The target was a bacteriophage protein: MLNLKAVTAGLATVAALISAPSAHADRVDDYVAAYGQDAICPVLDEYPTNAGILGIVNHLVDSEGFTSYSAGLVIAHSVILFCPKHVSVLRKFADTYNGTRSV

The starting minibinder was: RYERIIKRAAKAGKPSKKAKKLAKFFKKNAKKYKDKGKSKYAPAGFEDFGSMSEEEILEEARTLRKMARENGVPLSDDD

Computed backbone of the complex, before any changes:
């Protein structure tokens, strides 16, 4: 998967066909289950903004070995399951960030 | 998809000390981005939200949280 040109966003893995443990979806599920309610949600409670999202993503990508895509999945699943009041923050982030700069 | 997350959350039980440490790291990073106002990453994976209305997402969330409680997940509030 050296080139990844045919598998842009959703299928782009870090390196090999299985760069994460058996599947990155498993790792996402594990992280959400372990830390979604008690780590991710509290951060968004304090920073219900793009900064809160980026703070989580930065750590997940830099320190936990997630991709930007799988880090986004961790956040999305954590919010919808544990703190759905933050759904609007995620939608605004996705709309604004994909278009231009973050808010 | 959420069935797997719910099963694992039920097995995990109460929040761990690691979760509290992670919350501190996340807040530290969030503070950094609040001060700079710029982003280094463009996370993806929010496509599910983009195709659903906010009300549809919230209804799904209520259903998922009810399932989670039925499976023993210690949800706090937000209902």
């Amino acid at each position: 998967m050296l080139n990844l040109k045919a598998v842009t966003a959703g299928l782009a893995t870090v390196a090999a066909l299985i760069s994460a443990p058996s599947a990155h979806a498993d790792r996402v599920d594990d992280y959400v289950a372990a830390y979604g309610q008690d780590a991710i949600c509290p951060v968004l409670d304090e920073y219900p903004t793009n900064a809160g999202i980026l703070g989580i993503v930065n750590h997940l990508v830099d320190s936990e070995g997630f991709t930007s895509y799988s880090a986004g999945l961790v956040i999305a699943h954590s919010v919808i399951l544990f703190c759905p009041k933050h759904v609007s923050v995620l939608r605004k982030f996705a709309d604004t960030y994909n278009g231009t700069r973050s808010v | 998809r959420y069935e797997r997350i719910i099963k694992r959350a039920a097995k995990a039980g109460k929040p761990s000390k690691k979760a509290k440490k992670l919350a501190k790291f996340f807040k530290k990073n969030a503070k950094k981005y609040k001060d700079k106002g710029k982003s280094k990453y463009a996370p993806a994976g929010f496509e599910d939200f983009g195709s659903m209305s906010e009300e549809e997402i919230l209804e799904e969330a209520r259903t998922l949280r009810k399932m989670a409680r039925e499976n023993g997940v210690p949800l706090s509030d937000d209902d």

All structures, and all judgments of whether a swap helped or hurt binding, were computed rather than measured.

Grafting A19G/A23L/F49Q onto the starting binder left its predicted grip unchanged. In the binder's second helix, G19 largely withdrew from target Y35 and D38, while the larger L23 reached target P42 and V43. Loop residue Q49 traded hydrophobic contact with target A76 and L90 for a backbone hydrogen bond to R91. Gains and losses may have cancelled, and the starting binder remained the working design.

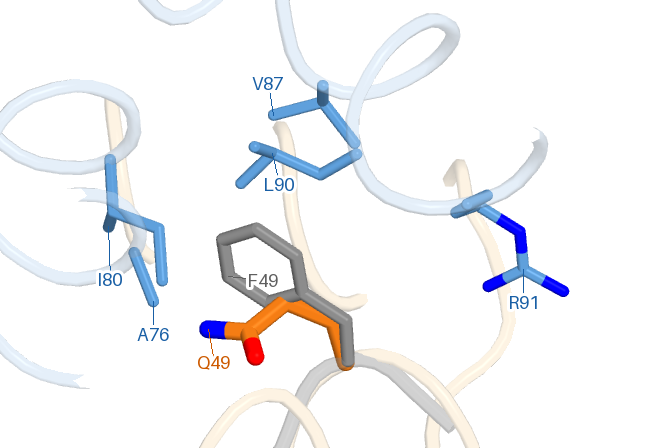
F49Q near target A76, I80, L90 and R91, with the old side chain gray, the new one orange and target residues blue. These views use one predicted model apiece and draw its polar contacts as dashes; the description keeps to bonds found in a majority of the models.

The K18R mutant looked like a wash in the prediction. Lysine in the second helix already lay against target Y35, and arginine added a hydrogen bond to it and a salt bridge to target E64. Such polar bonds must compete with water, which may have limited their worth. The swap was dropped.

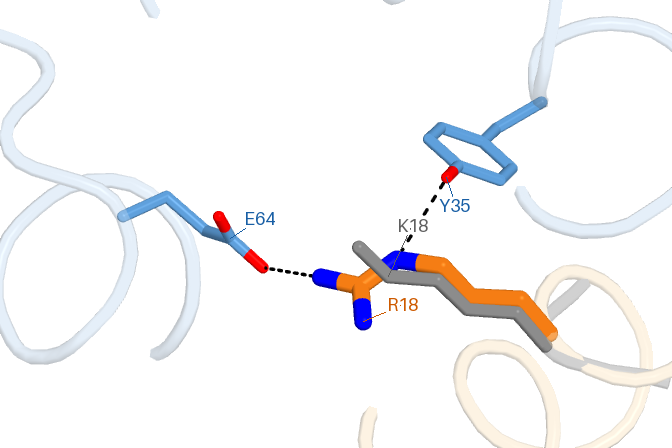
K18R beside target Y35 and E64.

For R4D/G45M/F49Y, the computed call was no difference. In the first helix, D4 replaced salt bridges to target D26 and D29 with a like charge near D29. In the central loop, M45 met target G72, but Y49 lost target A76 and L90, and binder F46 lost target I53 and G72. The contacts did not explain why these losses were tolerated, and the working design stood.

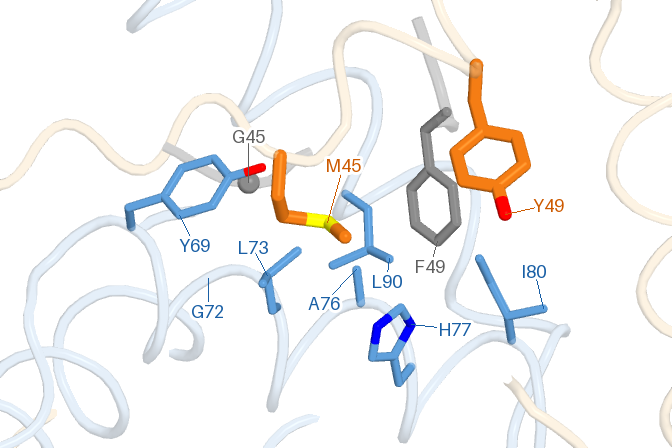
G45M and F49Y near target G72, A76, I80 and L90.

In summary, F26L/S39Q/E54Y was predicted to be neutral and was set aside. The smaller L26 in the second helix held target V43, I56 and H59 but not A39 or I40, suggesting that leucine filled enough of this largely hydrophobic site. Loop residue Q39 lost serine's hydrogen bond to target Y97, and position 54 in the third helix shifted from target S88 to V87.

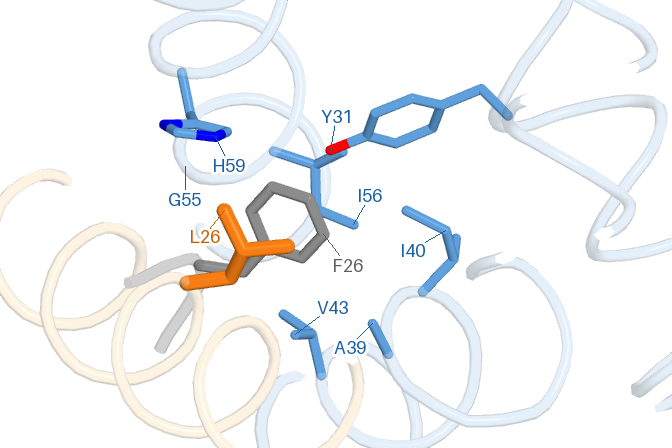
F26L among target A39, I40, V43, I56 and H59.

Introducing Y2I did not alter the working design's modelled hold on the target. Tyrosine in the first helix had hydrogen-bonded to target H77 and touched I80, whereas isoleucine only rested against H77. The hydrogen bond therefore seemed dispensable, although Y2 stayed.

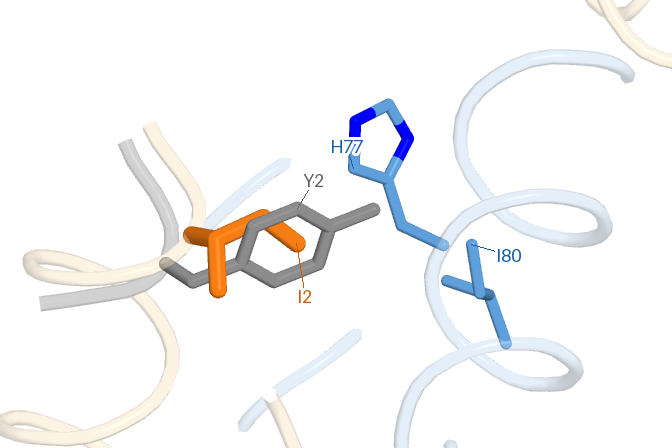
Y2I beside target H77 and I80.

The R1S mutant looked like a real improvement in predicted binding. The binder's N-terminal arginine had only grazed target D29 and H77, while serine hydrogen-bonded to D29 through its backbone. A small residue may have let the chain end settle against that carboxylate. Elsewhere, binder F49 gained target V87 and binder Y41 lost target V57. This became the working design.

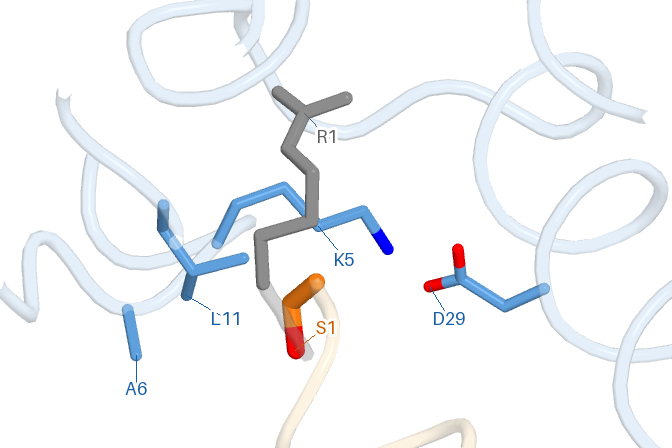
R1S near target K5, A6, L11 and D29, with the old binder laid onto the new pose.

On I5H, the call was weaker predicted binding. Isoleucine in the first helix had nestled against target D29, V32, A33 and H77. Histidine exchanged A33 for V28 and hydrogen-bonded to D29 and H77, while binder S1 switched its D29 bond from backbone to side chain. The new bonds probably did not repay the cost of placing a polar ring in a partly hydrophobic spot, and I5 was retained.

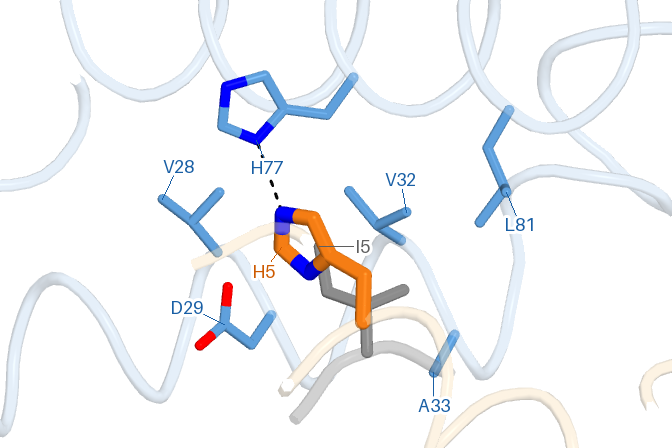
I5H among target V28, D29, V32, A33 and H77.

The computed verdict on F25N/K34P was a neutral change, and neither swap was kept. Position 25 in the second helix only skimmed target H59 with either side chain, and proline in the following loop gave up faint contact with target Y47 and A51. Neither position appeared to contribute much. Loss of the salt bridge between binder R4 and target D29 was also tolerated.

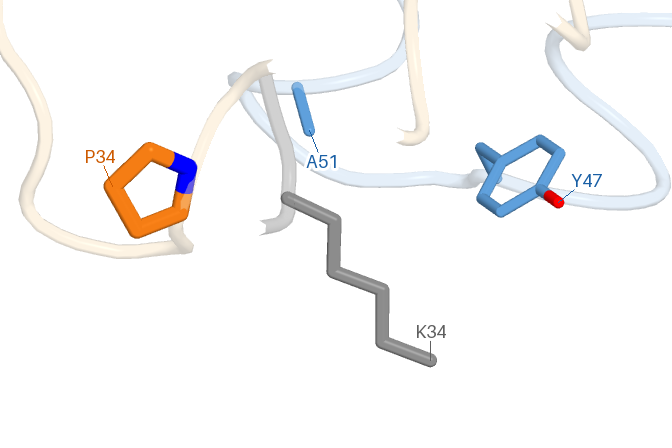
K34P near target Y47 and A51.

Adding Y2S/F25L/M52F left the expected grip as it was. S2 relinquished target H77 and I80, L25 settled more closely against target H59, and loop position 52 kept its bond to target R91, which came from the backbone and needed no particular side chain. Tyrosine at position 2 again seemed replaceable, but the working design did not change.

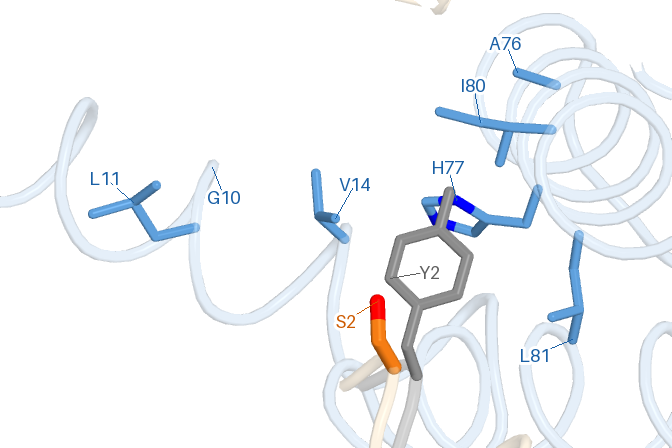
Y2S near target H77, I80 and L81.

Frankly, the N29E mutant looked no better or worse in the model, and it was passed over. Glutamate in the second helix still lay against target G55 but, having no side-chain donor, lost asparagine's hydrogen bond to the G55 backbone. That bond was apparently not essential.

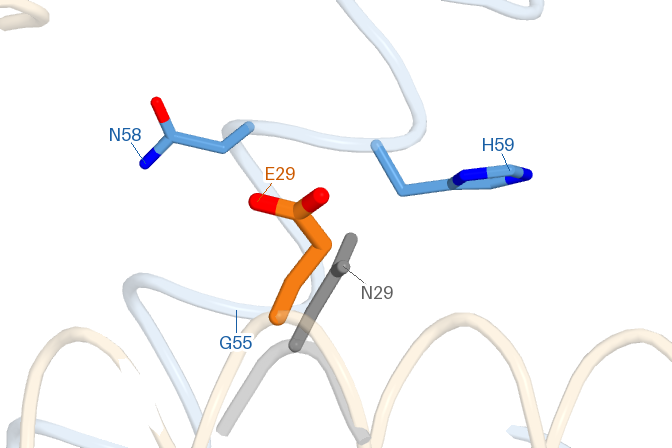
N29E beside target G55, N58 and H59.

S39K/Y41F/E54Y drew a call of no predicted difference. Without its hydroxyl, loop residue 41 lost the hydrogen bond to target D62 and moved from N58 and V61 to V57. Binder K39 left target L54 and made a backbone bond to Y97, while binder Y54 added target V87. These exchanges may have balanced, and none was carried forward.

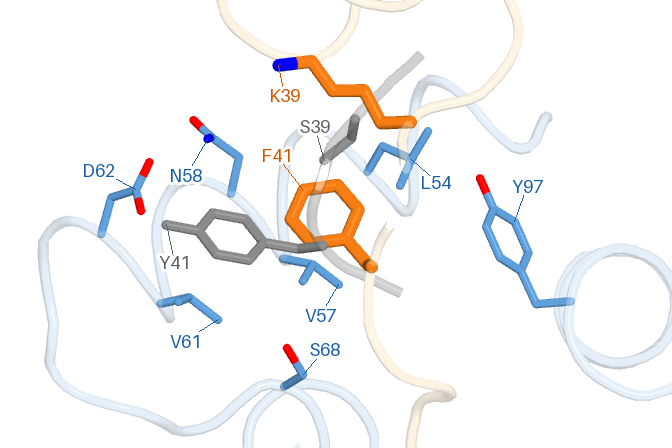
Y41F and S39K near target L54, V57, D62 and Y97.

Taken together, E3V/D77L amounted to a neutral change in computed binding. Neither position 3 in the first helix nor position 77 in the tail made lasting contact with the target, before or after. The new hydrophobic side chains presumably had nothing to bury against, and both were discarded.

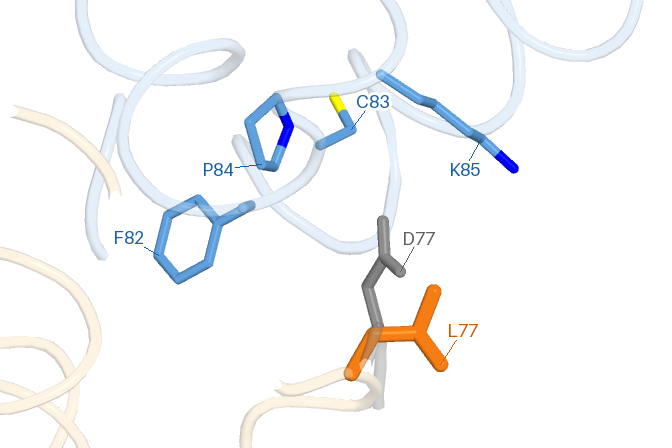
D77L with target F82, C83, P84 and K85.

Grafting A44Q onto the working design made no difference to its predicted grip. Like alanine, glutamine in the central loop touched target Y69 and shared a backbone hydrogen bond with S68. The longer polar side chain found no new partner and was not adopted.

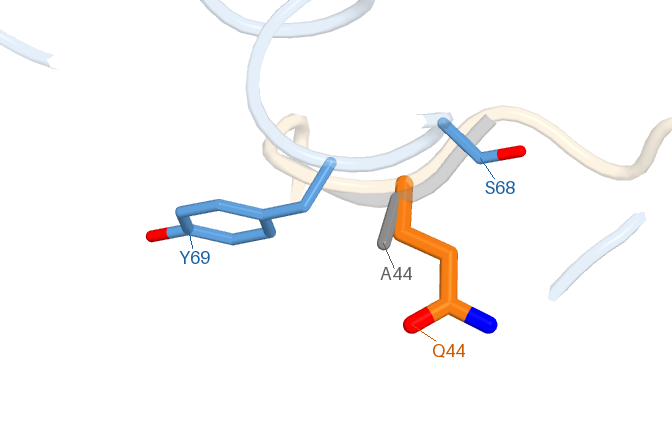
A44Q beside target S68 and Y69.

The R8E/S39H mutant looked like an even trade computationally. E8 in the first helix turned a salt bridge with target D30 into a pairing of like charges. Meanwhile, H39 added a hydrogen bond to target Y97, and binder K40 formed a salt bridge with target D62. The loop's gains may have offset the repulsion, and the working design stayed in place.

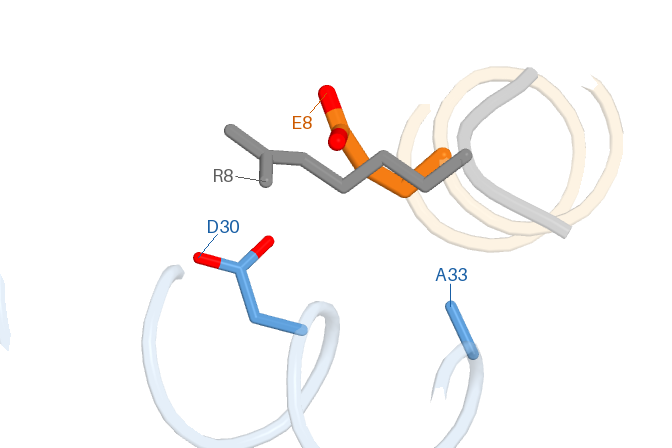
R8E near target D30 and A33.

For E60R/D79N, the call was better predicted binding. R60 in the third helix lost glutamate's marginal contact with target G10 and V14, and C-terminal N79 only brushed target K85. Binder S39 gained a hydrogen bond to target N58, but these small shifts did not readily explain the result. Removing negative charge might have helped, although neither swap was tested alone. Both entered the working design.

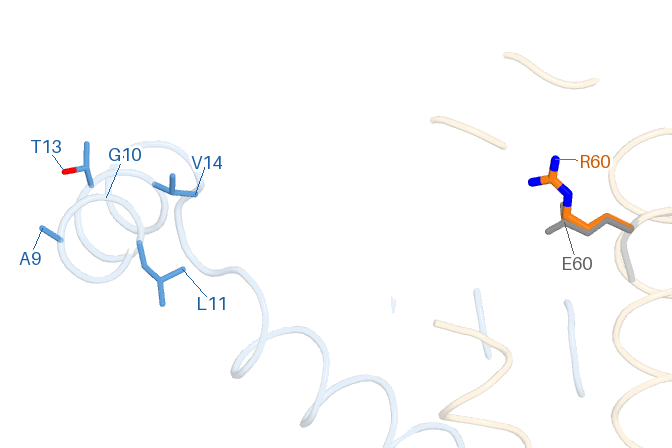
E60R with target G10, L11 and V14.

The summary for F25L/A44I/S76N was a predicted improvement, and all three swaps were kept. Loop residue 44 left target S68 and Y69 to sit against V57, F93 and Y97, with a backbone hydrogen bond to N98. Binder L25 stayed on target H59, and N76 in the tail kept a backbone bond to target Q37 while losing serine's side-chain bond. Isoleucine's fit to a hydrophobic patch that glutamine had not reached offered a plausible explanation, but the credit belonged to the set.

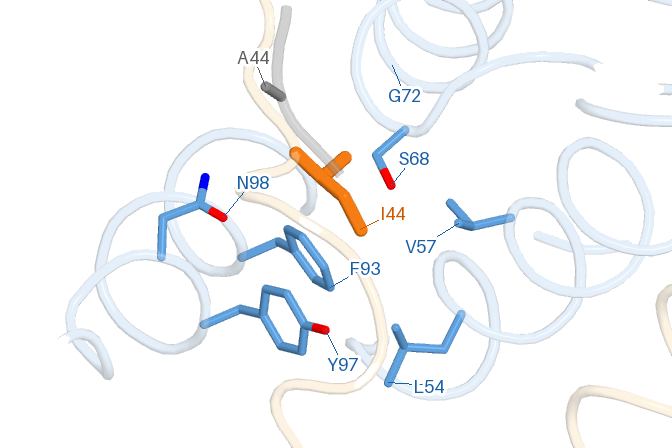
A44I among target V57, S68, F93, Y97 and N98.

Placing A68R in the working design greatly loosened its predicted grip. Alanine in the third helix had scarcely reached target L81, whereas arginine pressed against L81 and F82 and hydrogen-bonded to the L81 backbone. However, binder D48 lost contact with target A76 and its bond to the H77 backbone, and binder K40 lost its salt bridge to target D62. A bulky charge beside hydrophobic residues may have disturbed the wider fit, and the swap was rejected.

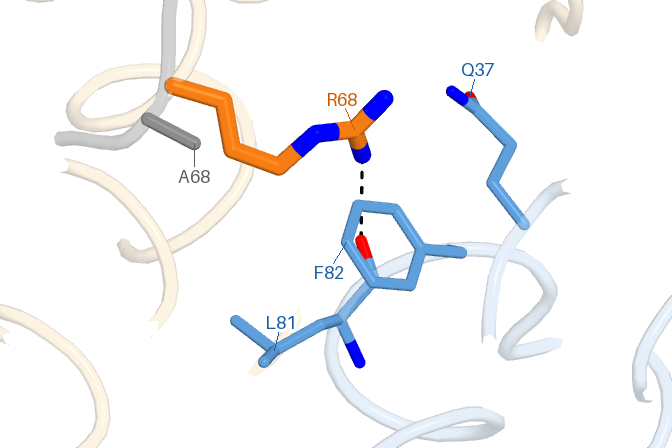
A68R near target Q37, L81 and F82.

The best design carried R1S/F25L/A44I/E60R/S76N/D79N and was predicted to bind far better than the start: SYERIIKRAAKAGKPSKKAKKLAKLFKKNAKKYKDKGKSKYAPIGFEDFGSMSEEEILERARTLRKMARENGVPLNDDN

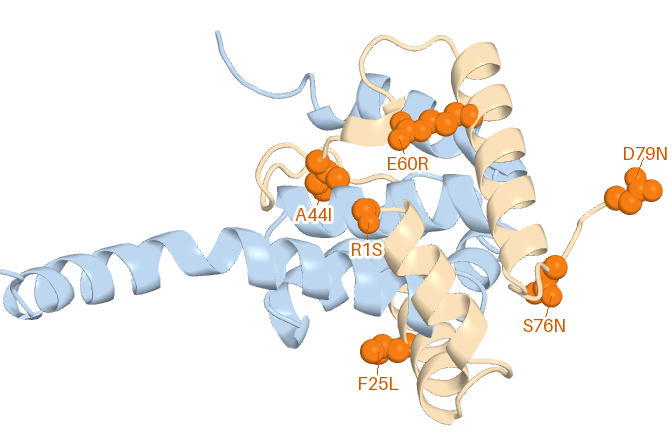
The final complex, with the target pale blue, the binder pale orange and side chains that differ from the start as orange spheres.

The predictions favored a binder that covered this target's hydrophobic patches with nonpolar side chains. From the helices, I5 met target V32 and A33, L22 and F26 covered the region around target Y35, V43 and H59, and I57, L58 and A61 lay along target I80, P84 and V87. From the central loop, I44 met target V57, F93 and Y97, while the aromatic F46 and F49 spanned target I53, I75, I80 and L90. Binder Y33 and Y41 added hydrogen bonds around target N58. Several of these positions were never varied, so their importance was inferred from contacts alone.

The predictions also favored a small serine over arginine at binder position 1, and the paired replacement of acids at 60 and 79. Positions 2, 18 and 29 tolerated the loss or gain of polar bonds, so extra bonds alone were a poor guide. The changes to avoid were a polar ring in place of hydrophobic I5 and, above all, a large charged side chain in place of the small A68.